# Sequential Redesign of a Nanobody Interface on Thioredoxin

The target is thioredoxin from Bacillota, and the binder is a nanobody.

Target sequence: MSDKITYLTDENFESVLSGAKAAVVDFYADWCGPCMSMVSLYDQLAEEYDGKVVFCKVNTDEQKRLAIKNKVMSIPCFMFYKDGSMAERHDGTMSEVDFKKKLDAIL

Starting binder sequence: DVQLVESGGGLVQPGGSLRLSCAASGDIFGIQAMGWYRQAPGKQRELVATITSDGYTNYADSVKGRFTISRDNAKNTVYLQMNSLRPEDTAVYYCNAEKLISSIFAKPYWGQGTLVTVSS

This is the structural model for those sequences.
């Protein structure tokens, strides 16, 4: 759907996040209803914050090691990175207002 | 230990309609999504439509507006209404279920498939 989203694997996770001044990572699975409820908002925000925040996704079924390494215990899980370091983690869905507050905080 | 039984395939003319059914039985606790994939001769299996247990649907671009997935939770059955069928829809259609094995991982289950042929 959106070409503004970078899909992460074991191979590019660290390099993409260390190379970005601000990034957000969505841990998801295609069978997860709450994950799917966030797709439209995530795509919208990826467009809105293009050039400011790198929007990433990890499919937990395809990237089991990343999910375990990052201690993802429920999905969706959103991790916010600033200057290559995790600044905040949010488990579960999120309103547009709350999502934007968290994105603005890592700019 | 999840059994998926498809039905409703057959031969239909271009522009026609078919309705596929898939009933899930056995150890069905923890199924989070069900759906339909298809495989044409010489091609890889591809997504057609999925529906999550809480009702979110997803469709392949090639079928949007023509196919509708729906679910009867009381019967553990999903349906694929296929309208405006085209010869390129010819394939074996497989029912899929995704059952949780942990809070973040699922295991896929597959039916045996039902043949849909669209031809004059």
């Amino acid at each position: 759907m959106s070409d503004k989203i970078t899909y992460l694997t074991d191979e590019n996770f660290e390099s993409v996040l260390s190379g970005a001044k601000a990034a957000v990572v969505d841990f998801y699975a295609d069978w997860c209803g709450p994950c799917m409820s966030m797709v439209s908002l995530y795509d919208q925000l990826a467009e809105e914050y293009d050039g400011k925040v790198v929007f990433c996704k990890v499919n937990t079924d395809e990237q089991k090691r990343l999910a375990i390494k990052n201690k993802v215990m429920s999905i969706p899980c959103f991790m916010f990175y600033k200057d290559g370091s995790m600044a905040e983690r949010h488990d579960g869905t999120m309103s547009e207002v709350d999502f934007k507050k968290k994105l603005d905080a890592i700019l | 230990d999840v059994q998926l039984v498809e039905s409703g395939g057959g031969l239909v003319q271009p522009g026609g309609s078919l309705r596929l059914s898939c009933a899930a039985s056995g150890d069905i606790f923890g199924i989070q999504a069900m759906g339909w994939y298809r495989q044409a001769p010489g091609k890889q299996r591809e997504l057609v439509a999925t529906i999550t247990s809480d009702g979110y649907t997803n469709y392949a671009d090639s079928v949007k507006g023509r196919f509708t997935i729906s679910r009867d939770n009381a019967k553990n059955t999903v349906y694929l209404q296929m309208n405006s069928l085209r010869p390129e829809d010819t394939a074996v259609y497989y029912c899929n279920a995704e059952k949780l094995i942990s809070s973040i991982f699922a295991k896929p289950y597959w039916g045996q498939g039902t043949l849909v042929t669209v031809s004059s």

Every structure and outcome below is a model's computed judgement of the interface; none has been measured at the bench.

## 1. Y56F

The first edit is Y to F at position 56, in CDR2 of the binder. For the nanobody in complex with thioredoxin, this is predicted to be an affinity-reducing change, and the starting design remains the incumbent. Y56 lies against the target's G33, M36 and S37. With F56 the model settles on no dependable placement, so the new contacts cannot be read. The edit removes only a hydroxyl, which may matter to how the ring sits in this polar-edged site.

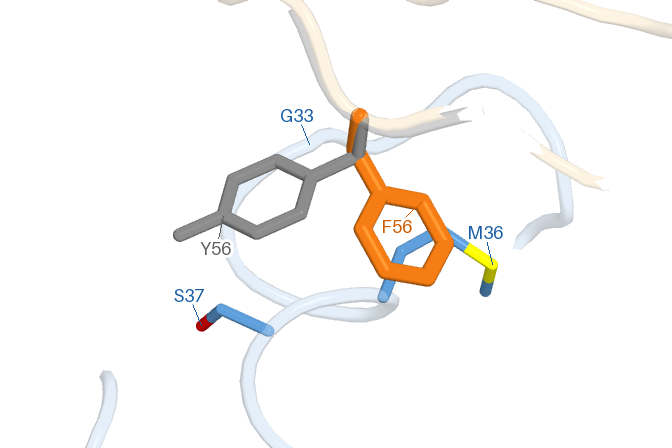
Close-up of Y56F laid onto the earlier design's pose, with the old side chain in gray, the new one in orange and target residues G33, M36 and S37 in blue. In every panel, a dashed line is a polar contact in that particular model; the text goes by what most predictions agree on, which may be fewer bonds.

## 2. I104L

This round tries I to L at position 104, in CDR3. Engineered into the incumbent, the edit is predicted to loosen binding to the target by a large margin, and it is not kept. I104 nestles among the target's V72, M73, S74 and I75, while its backbone hydrogen-bonds to T60. No reliable pose emerges for L104. Leucine is as large and as greasy as isoleucine but branches differently, so shape is the likely difficulty.

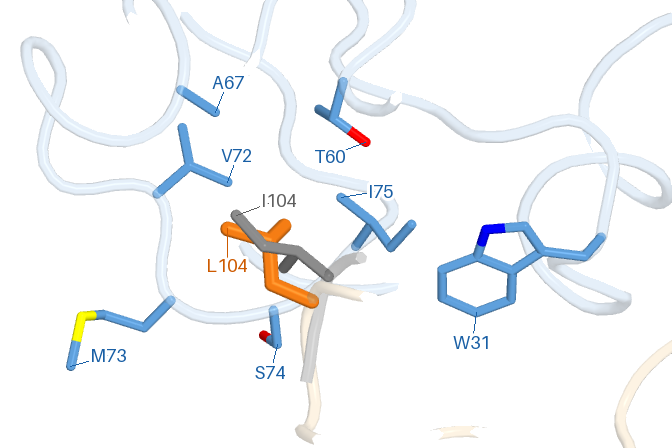
Close-up of I104L with target residues W31, T60, A67, V72, M73, S74 and I75.

## 3. D54F

The edit is D to F at position 54, in CDR2. The calculations indicate that it strongly disfavors complex formation with the target, and the incumbent stands. D54 makes one modest contact, against the target's G33. The model cannot place F54 with confidence. A plausible reason is bulk: a large aromatic ring replaces a small side chain.

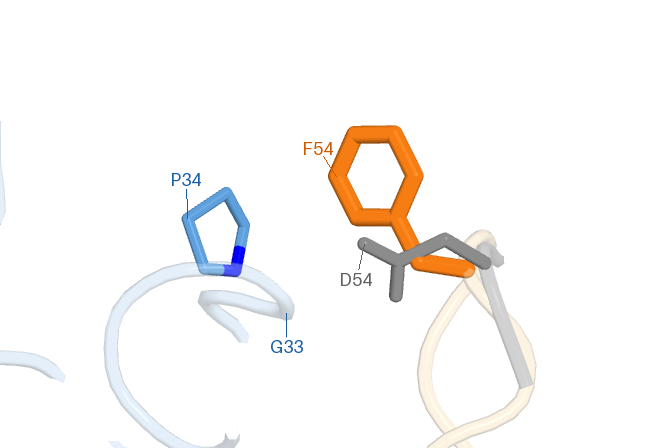
Close-up of D54F laid onto the earlier design's pose, with target residues G33 and P34.

## 4. I104R

Position 104 returns, now with I to R. Predicted binding after the edit is far worse than that of the incumbent, which is retained. The isoleucine sits against V72, M73, S74 and I75 of the target, a largely hydrophobic stretch. R104 has no trustworthy pose, so its contacts are unknown. A long, charged side chain is probably a poor match for such surroundings.

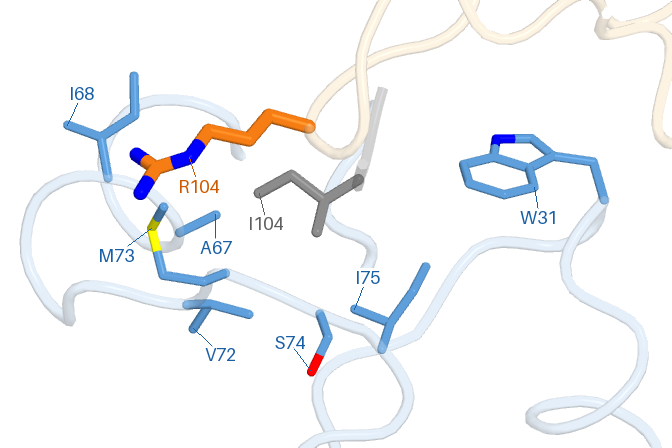
Close-up of I104R laid onto the earlier design's pose, with target residues W31, A67, V72, M73, S74 and I75.

## 5. I104V

I to V at position 104 — predicted call: worse. The incumbent is unchanged. Valine keeps the hydrophobic character and the branching of isoleucine but is one carbon smaller. The model again finds no clear placement, so it cannot be said which of the contacts with V72, M73, S74 and I75 survive. The missing carbon may leave the site underfilled.

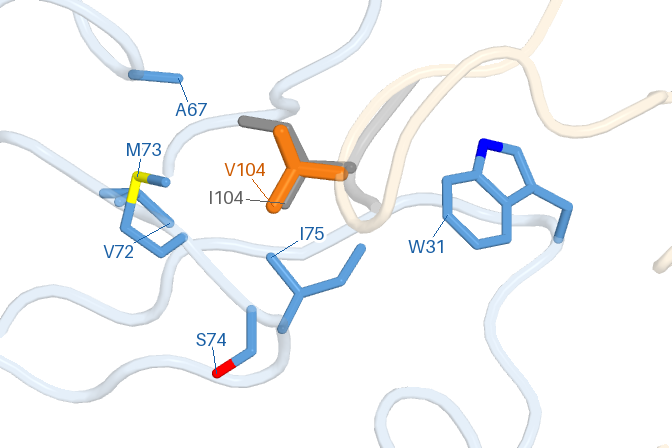
Close-up of I104V with target residues W31, A67, V72, M73, S74 and I75.

## 6. E98Y

The edit is E to Y at position 98, in CDR3. By the model's reckoning, the variant is a stronger binder than the incumbent, so Y98 is carried forward. E98 rests on the target's W31 but holds its negative charge close to the target's D61, also negative. Y98 keeps the contact with W31 and sheds the like-charge pairing, which probably accounts for at least part of the gain. Elsewhere, the binder's N58 now reaches the target's M36, and the side chain of the binder's own D61 hydrogen-bonds to the backbone of the target's M1.

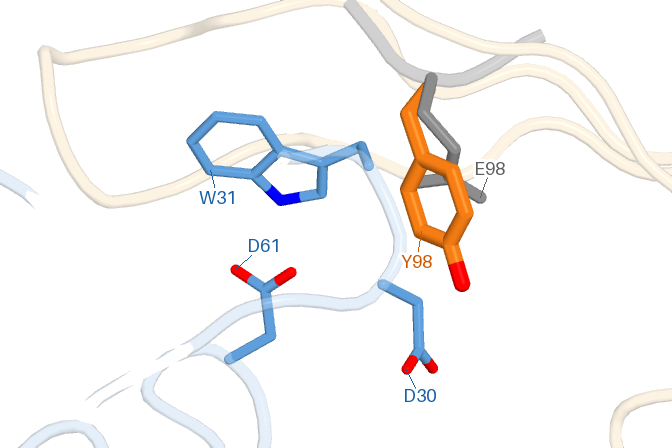
Close-up of E98Y with target residues D30, W31 and D61.

## 7. S103P

Here S becomes P at position 103, in CDR3. For the nanobody in complex with thioredoxin, the edit is predicted to be affinity-neutral, and the incumbent keeps its serine. The side chain of S103 hydrogen-bonds to the backbone of the target's M73. P103 cannot make that bond and only grazes W31, M73 and I75. The bond's loss without a predicted penalty suggests that it contributes little overall.

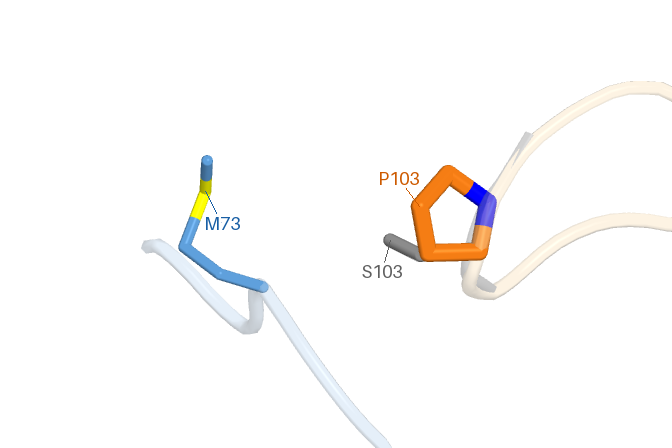
Close-up of S103P with target residue M73.

## 8. A33P

The edit is A to P at position 33, in CDR1. Engineered into the incumbent, it is predicted to loosen binding severely, and it is dropped. A33 is a small residue resting on the target's W31. P33 yields no dependable pose. Proline restricts the backbone, so the loop may no longer be able to hold its shape.

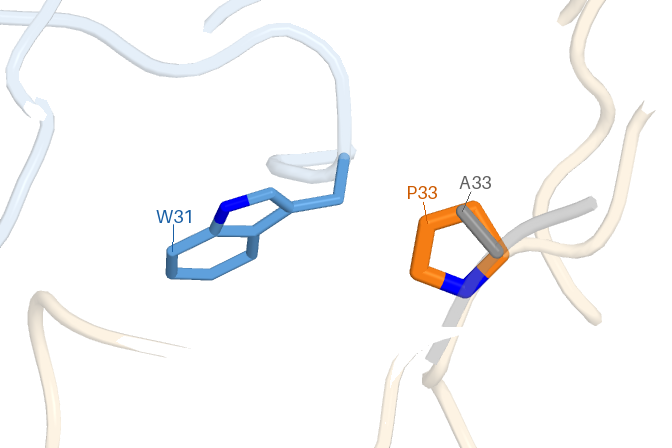
Close-up of A33P with target residue W31.

## 9. Y56R and Y98F

Two edits arrive together: Y to R at position 56 and Y to F at position 98. The calculations indicate that the pair is neutral toward complex formation, and neither is adopted. R56 gives up the contact with the target's S37 but hydrogen-bonds through its side chain to the backbone of G33. F98 stays on W31 and adds D30. Nearby, T52 shifts from G33 to M36. These gains and losses may simply offset each other, and the round cannot separate one edit's effect from the other's.

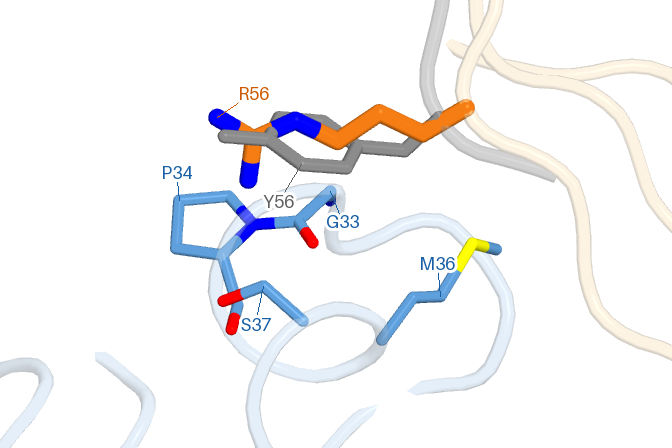
Close-up of Y56R with target residues G33, P34, M36 and S37.

## 10. I104T

I to T at position 104 is next. Predicted binding after the edit is far worse than that of the incumbent, which stays. Threonine is smaller than isoleucine and carries a hydroxyl. It has no confident placement where I104 meets V72, M73, S74 and I75. Putting a polar group into a mostly hydrophobic site is the likely cost.

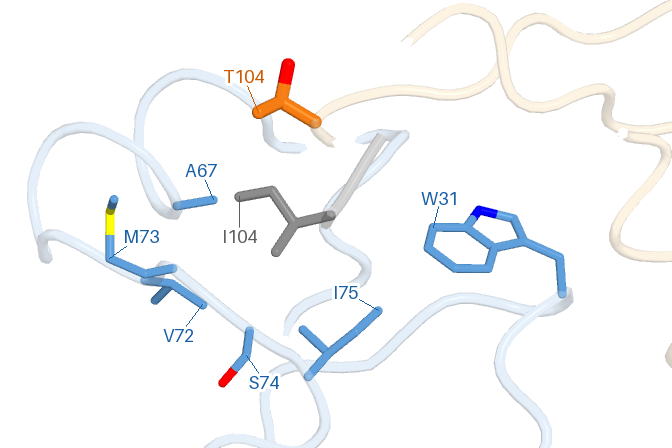
Close-up of I104T laid onto the earlier design's pose, with target residues W31, A67, V72, M73, S74 and I75.

## 11. A33V and T52Y

This round pairs A to V at position 33 with T to Y at position 52, in CDR2. Predicted call: worse, with the incumbent unchanged. V33 still rests on W31. Y52 gains much, touching W31, C32, G33 and M36 and hydrogen-bonding through its side chain to the backbone of D30. Yet Y56 loses G33, N58 loses M36, and the binder's D61 loses its bond to the target's M1. The added bulk may displace these neighbors, though the round does not show which edit is responsible.

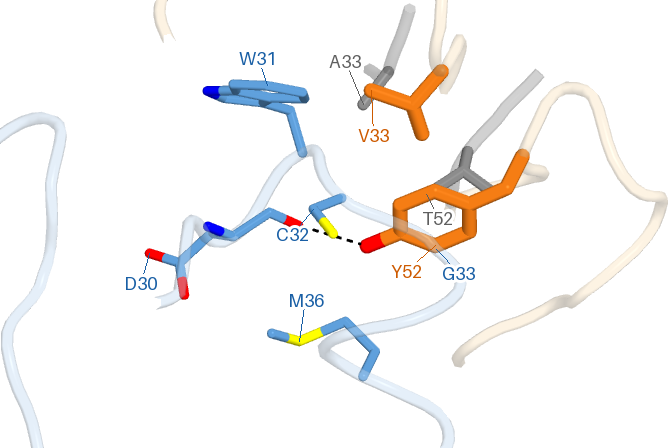
Close-up of T52Y and A33V with target residues D30, W31, C32, G33 and M36.

## 12. T50I and N58F

Two CDR2 edits come together: T to I at position 50 and N to F at position 58. By the model's reckoning, the double variant is a stronger binder than the incumbent, and both edits are carried forward. T50 hardly meets the target's D30, whereas I50 sits against it. N58 touches M36, and F58 covers both M36 and V39. The framework residue L47 also reaches D30, and the side chain of Y56 now hydrogen-bonds to the backbones of M36 and S37, while T52 leaves G33. Greater hydrophobic coverage is a reasonable explanation, but the credit cannot be divided between the two.

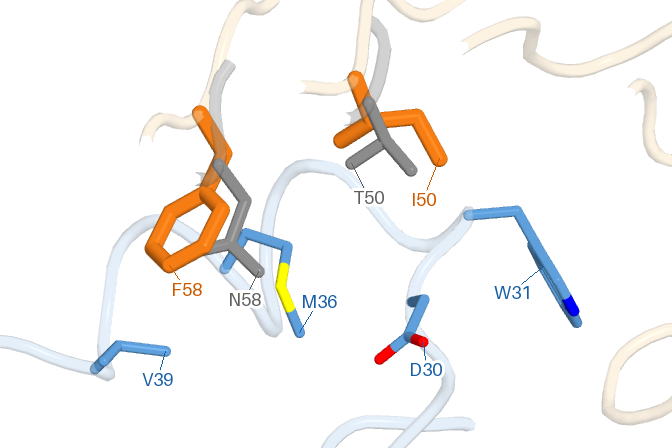
Close-up of N58F and T50I with target residues D30, W31, M36 and V39.

## 13. Q32R

The edit is Q to R at position 32, in CDR1. For the nanobody in complex with thioredoxin, it is predicted to be affinity-neutral, so Q32 stays. Both side chains make only marginal contact with the target's W31. A residue so loosely engaged probably has little influence, even when it gains a positive charge.

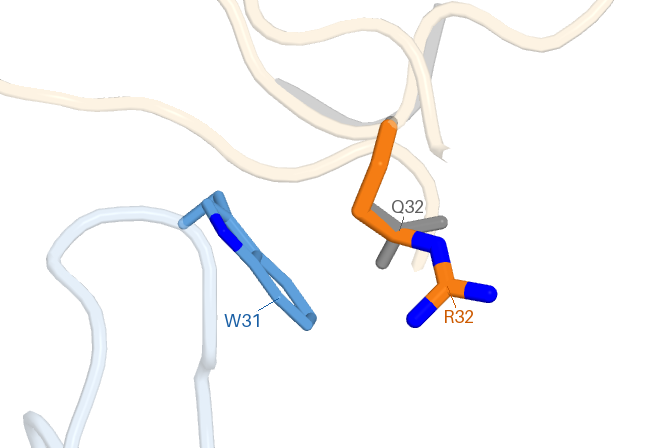
Close-up of Q32R with target residue W31.

## 14. D54S

Position 54 is revisited, now with D to S. Engineered into the incumbent, the edit is predicted to preserve binding, and the aspartate is kept. In the current design D54 has no lasting contact with the target, and neither does S54. With nothing gained or lost at the interface, a flat result is unsurprising, and it suggests that the negative charge is not needed here.

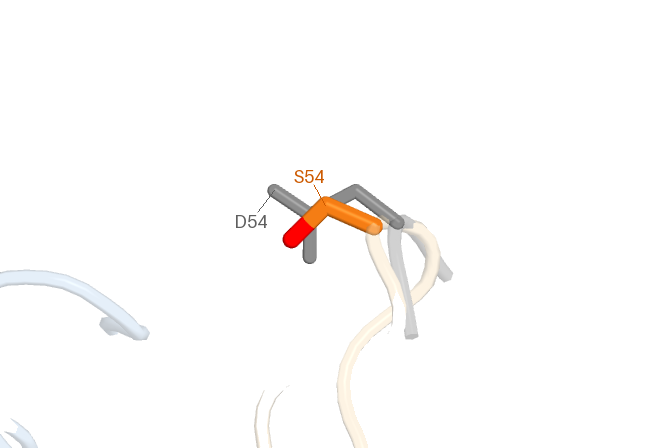
Close-up of D54S, with no target residue close enough to be drawn.

## 15. F105D

F becomes D at position 105, in CDR3. The calculations indicate that the edit strongly disfavors complex formation, and the incumbent holds. F105 covers T60, K64, A67 and I68 of the target. D105 forms a salt bridge with K64 but brings its charge close to the target's D61. The backbone hydrogen bonds from I104 to T60 and from A106 to D61 also vanish. One salt bridge apparently cannot repay the lost aromatic packing.

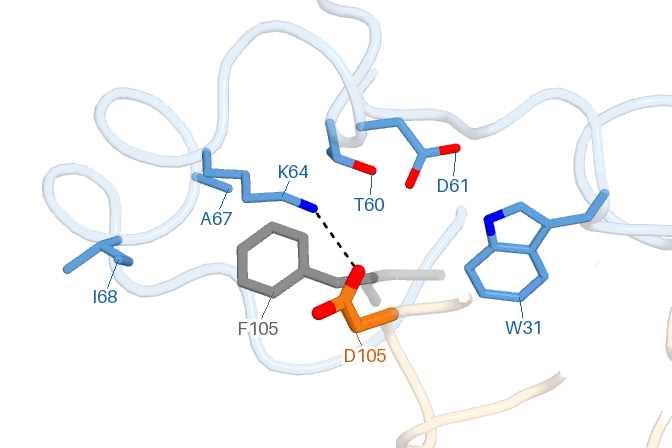
Close-up of F105D with target residues W31, T60, D61, K64, A67 and I68.

## 16. I104L

I to L at position 104 is tried again, now alongside Y98, I50 and F58. Predicted binding is worse than that of the incumbent, which keeps I104. This time the leucine can be placed: it touches V72, S74 and I75 but loses M73 and the backbone hydrogen bond to T60. The different branching probably fits the site less well.

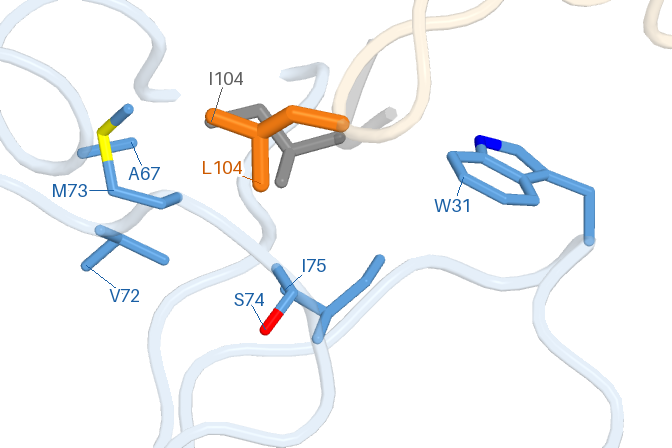
Close-up of I104L with target residues W31, A67, V72, M73, S74 and I75.

## 17. Y56F

Y to F at position 56 also returns on the newer background. Predicted call: better, and F56 is carried forward. The ring keeps G33, M36 and S37 but gives up the side-chain hydrogen bonds to the backbones of M36 and S37. The contacts alone do not explain a gain. The same edit is predicted to be harmful in the starting design, so its value seems to depend on the surroundings, perhaps on the more hydrophobic CDR2 now around it.

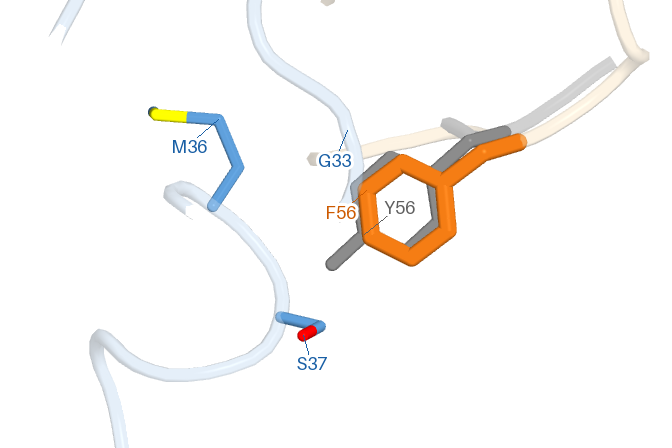
Close-up of Y56F with target residues G33, M36 and S37.

## 18. F105W

The edit is F to W at position 105. By the model's reckoning, the variant is as good a binder as the incumbent, and F105 is retained. W105 still covers T60, K64 and I68. It loses A67 but gains a side-chain hydrogen bond to the backbone of T60. The site seems to accept a larger aromatic ring, with gain and loss roughly balanced.

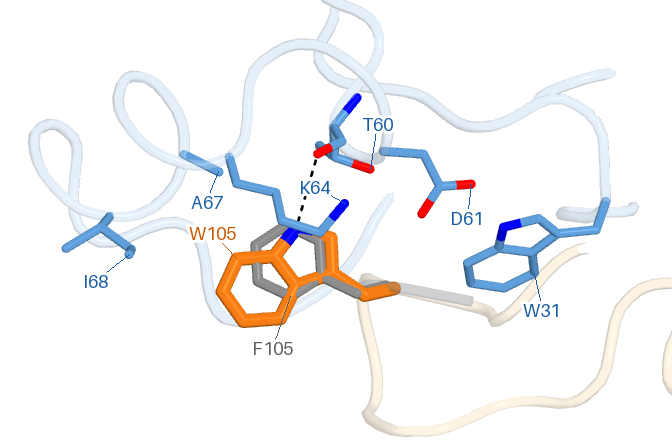
Close-up of F105W with target residues W31, T60, D61, K64, A67 and I68.

## 19. F105V

Last comes F to V at position 105. For the nanobody in complex with thioredoxin, this is predicted to be a strongly affinity-reducing change, and it is rejected. V105 has no dependable pose against T60, K64, A67 and I68. Valine is hydrophobic but small and not aromatic, so it probably cannot cover the surface that phenylalanine does.

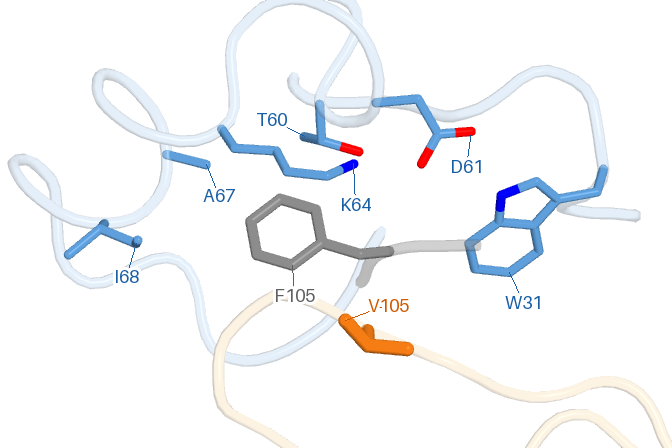
Close-up of F105V with target residues W31, T60, D61, K64, A67 and I68.

## The final design

The overall best is the design from round 17, which carries E98Y, T50I, N58F and Y56F. It is predicted to bind far better than the starting design.

Final binder sequence: DVQLVESGGGLVQPGGSLRLSCAASGDIFGIQAMGWYRQAPGKQRELVAIITSDGFTFYADSVKGRFTISRDNAKNTVYLQMNSLRPEDTAVYYCNAYKLISSIFAKPYWGQGTLVTVSS

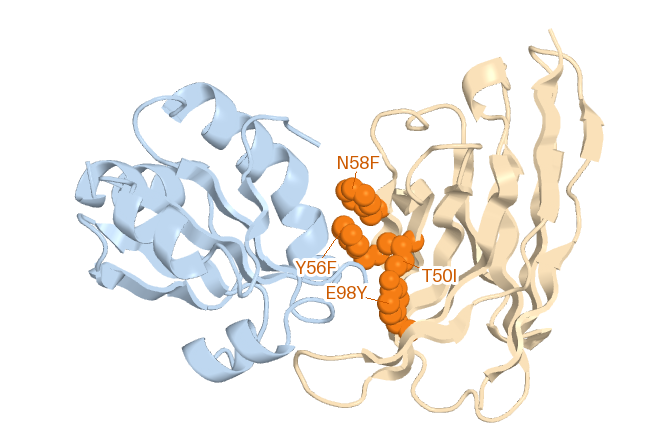
The whole final complex, with the target in pale blue, the binder in pale orange and the side chains that differ from the start as orange spheres.

## What this target wants from a binder

The predictions favor a CDR3 anchored by two hydrophobic residues. Position 104 wants isoleucine against V72, M73, S74 and I75: leucine, valine, threonine and arginine all fare worse. Position 105 wants a large aromatic side chain over T60, K64, A67 and I68. Phenylalanine and tryptophan are about equal, while valine and aspartate are strongly disfavored.

Against W31, an uncharged aromatic at position 98 is preferred to glutamate, which sits too near the target's D61. Tyrosine is the tested choice; phenylalanine appears only alongside another edit. At position 33, alanine is the safe option. Proline is strongly disfavored, and valine is tried only in a losing pair.

In CDR2, isoleucine at 50 and phenylalanine at 58 are favored as a pair, covering D30, M36 and V39. Phenylalanine at 56 helps once that pair and Y98 are in place, but not in the starting design. Position 54 tolerates aspartate or serine, while phenylalanine is strongly disfavored in the one background where it is tried.

Positions 32 and 103 appear permissive to the single changes tested. The main things to avoid are negative charge near D61, polar or undersized replacements at the CDR3 anchors, and bulk at position 54.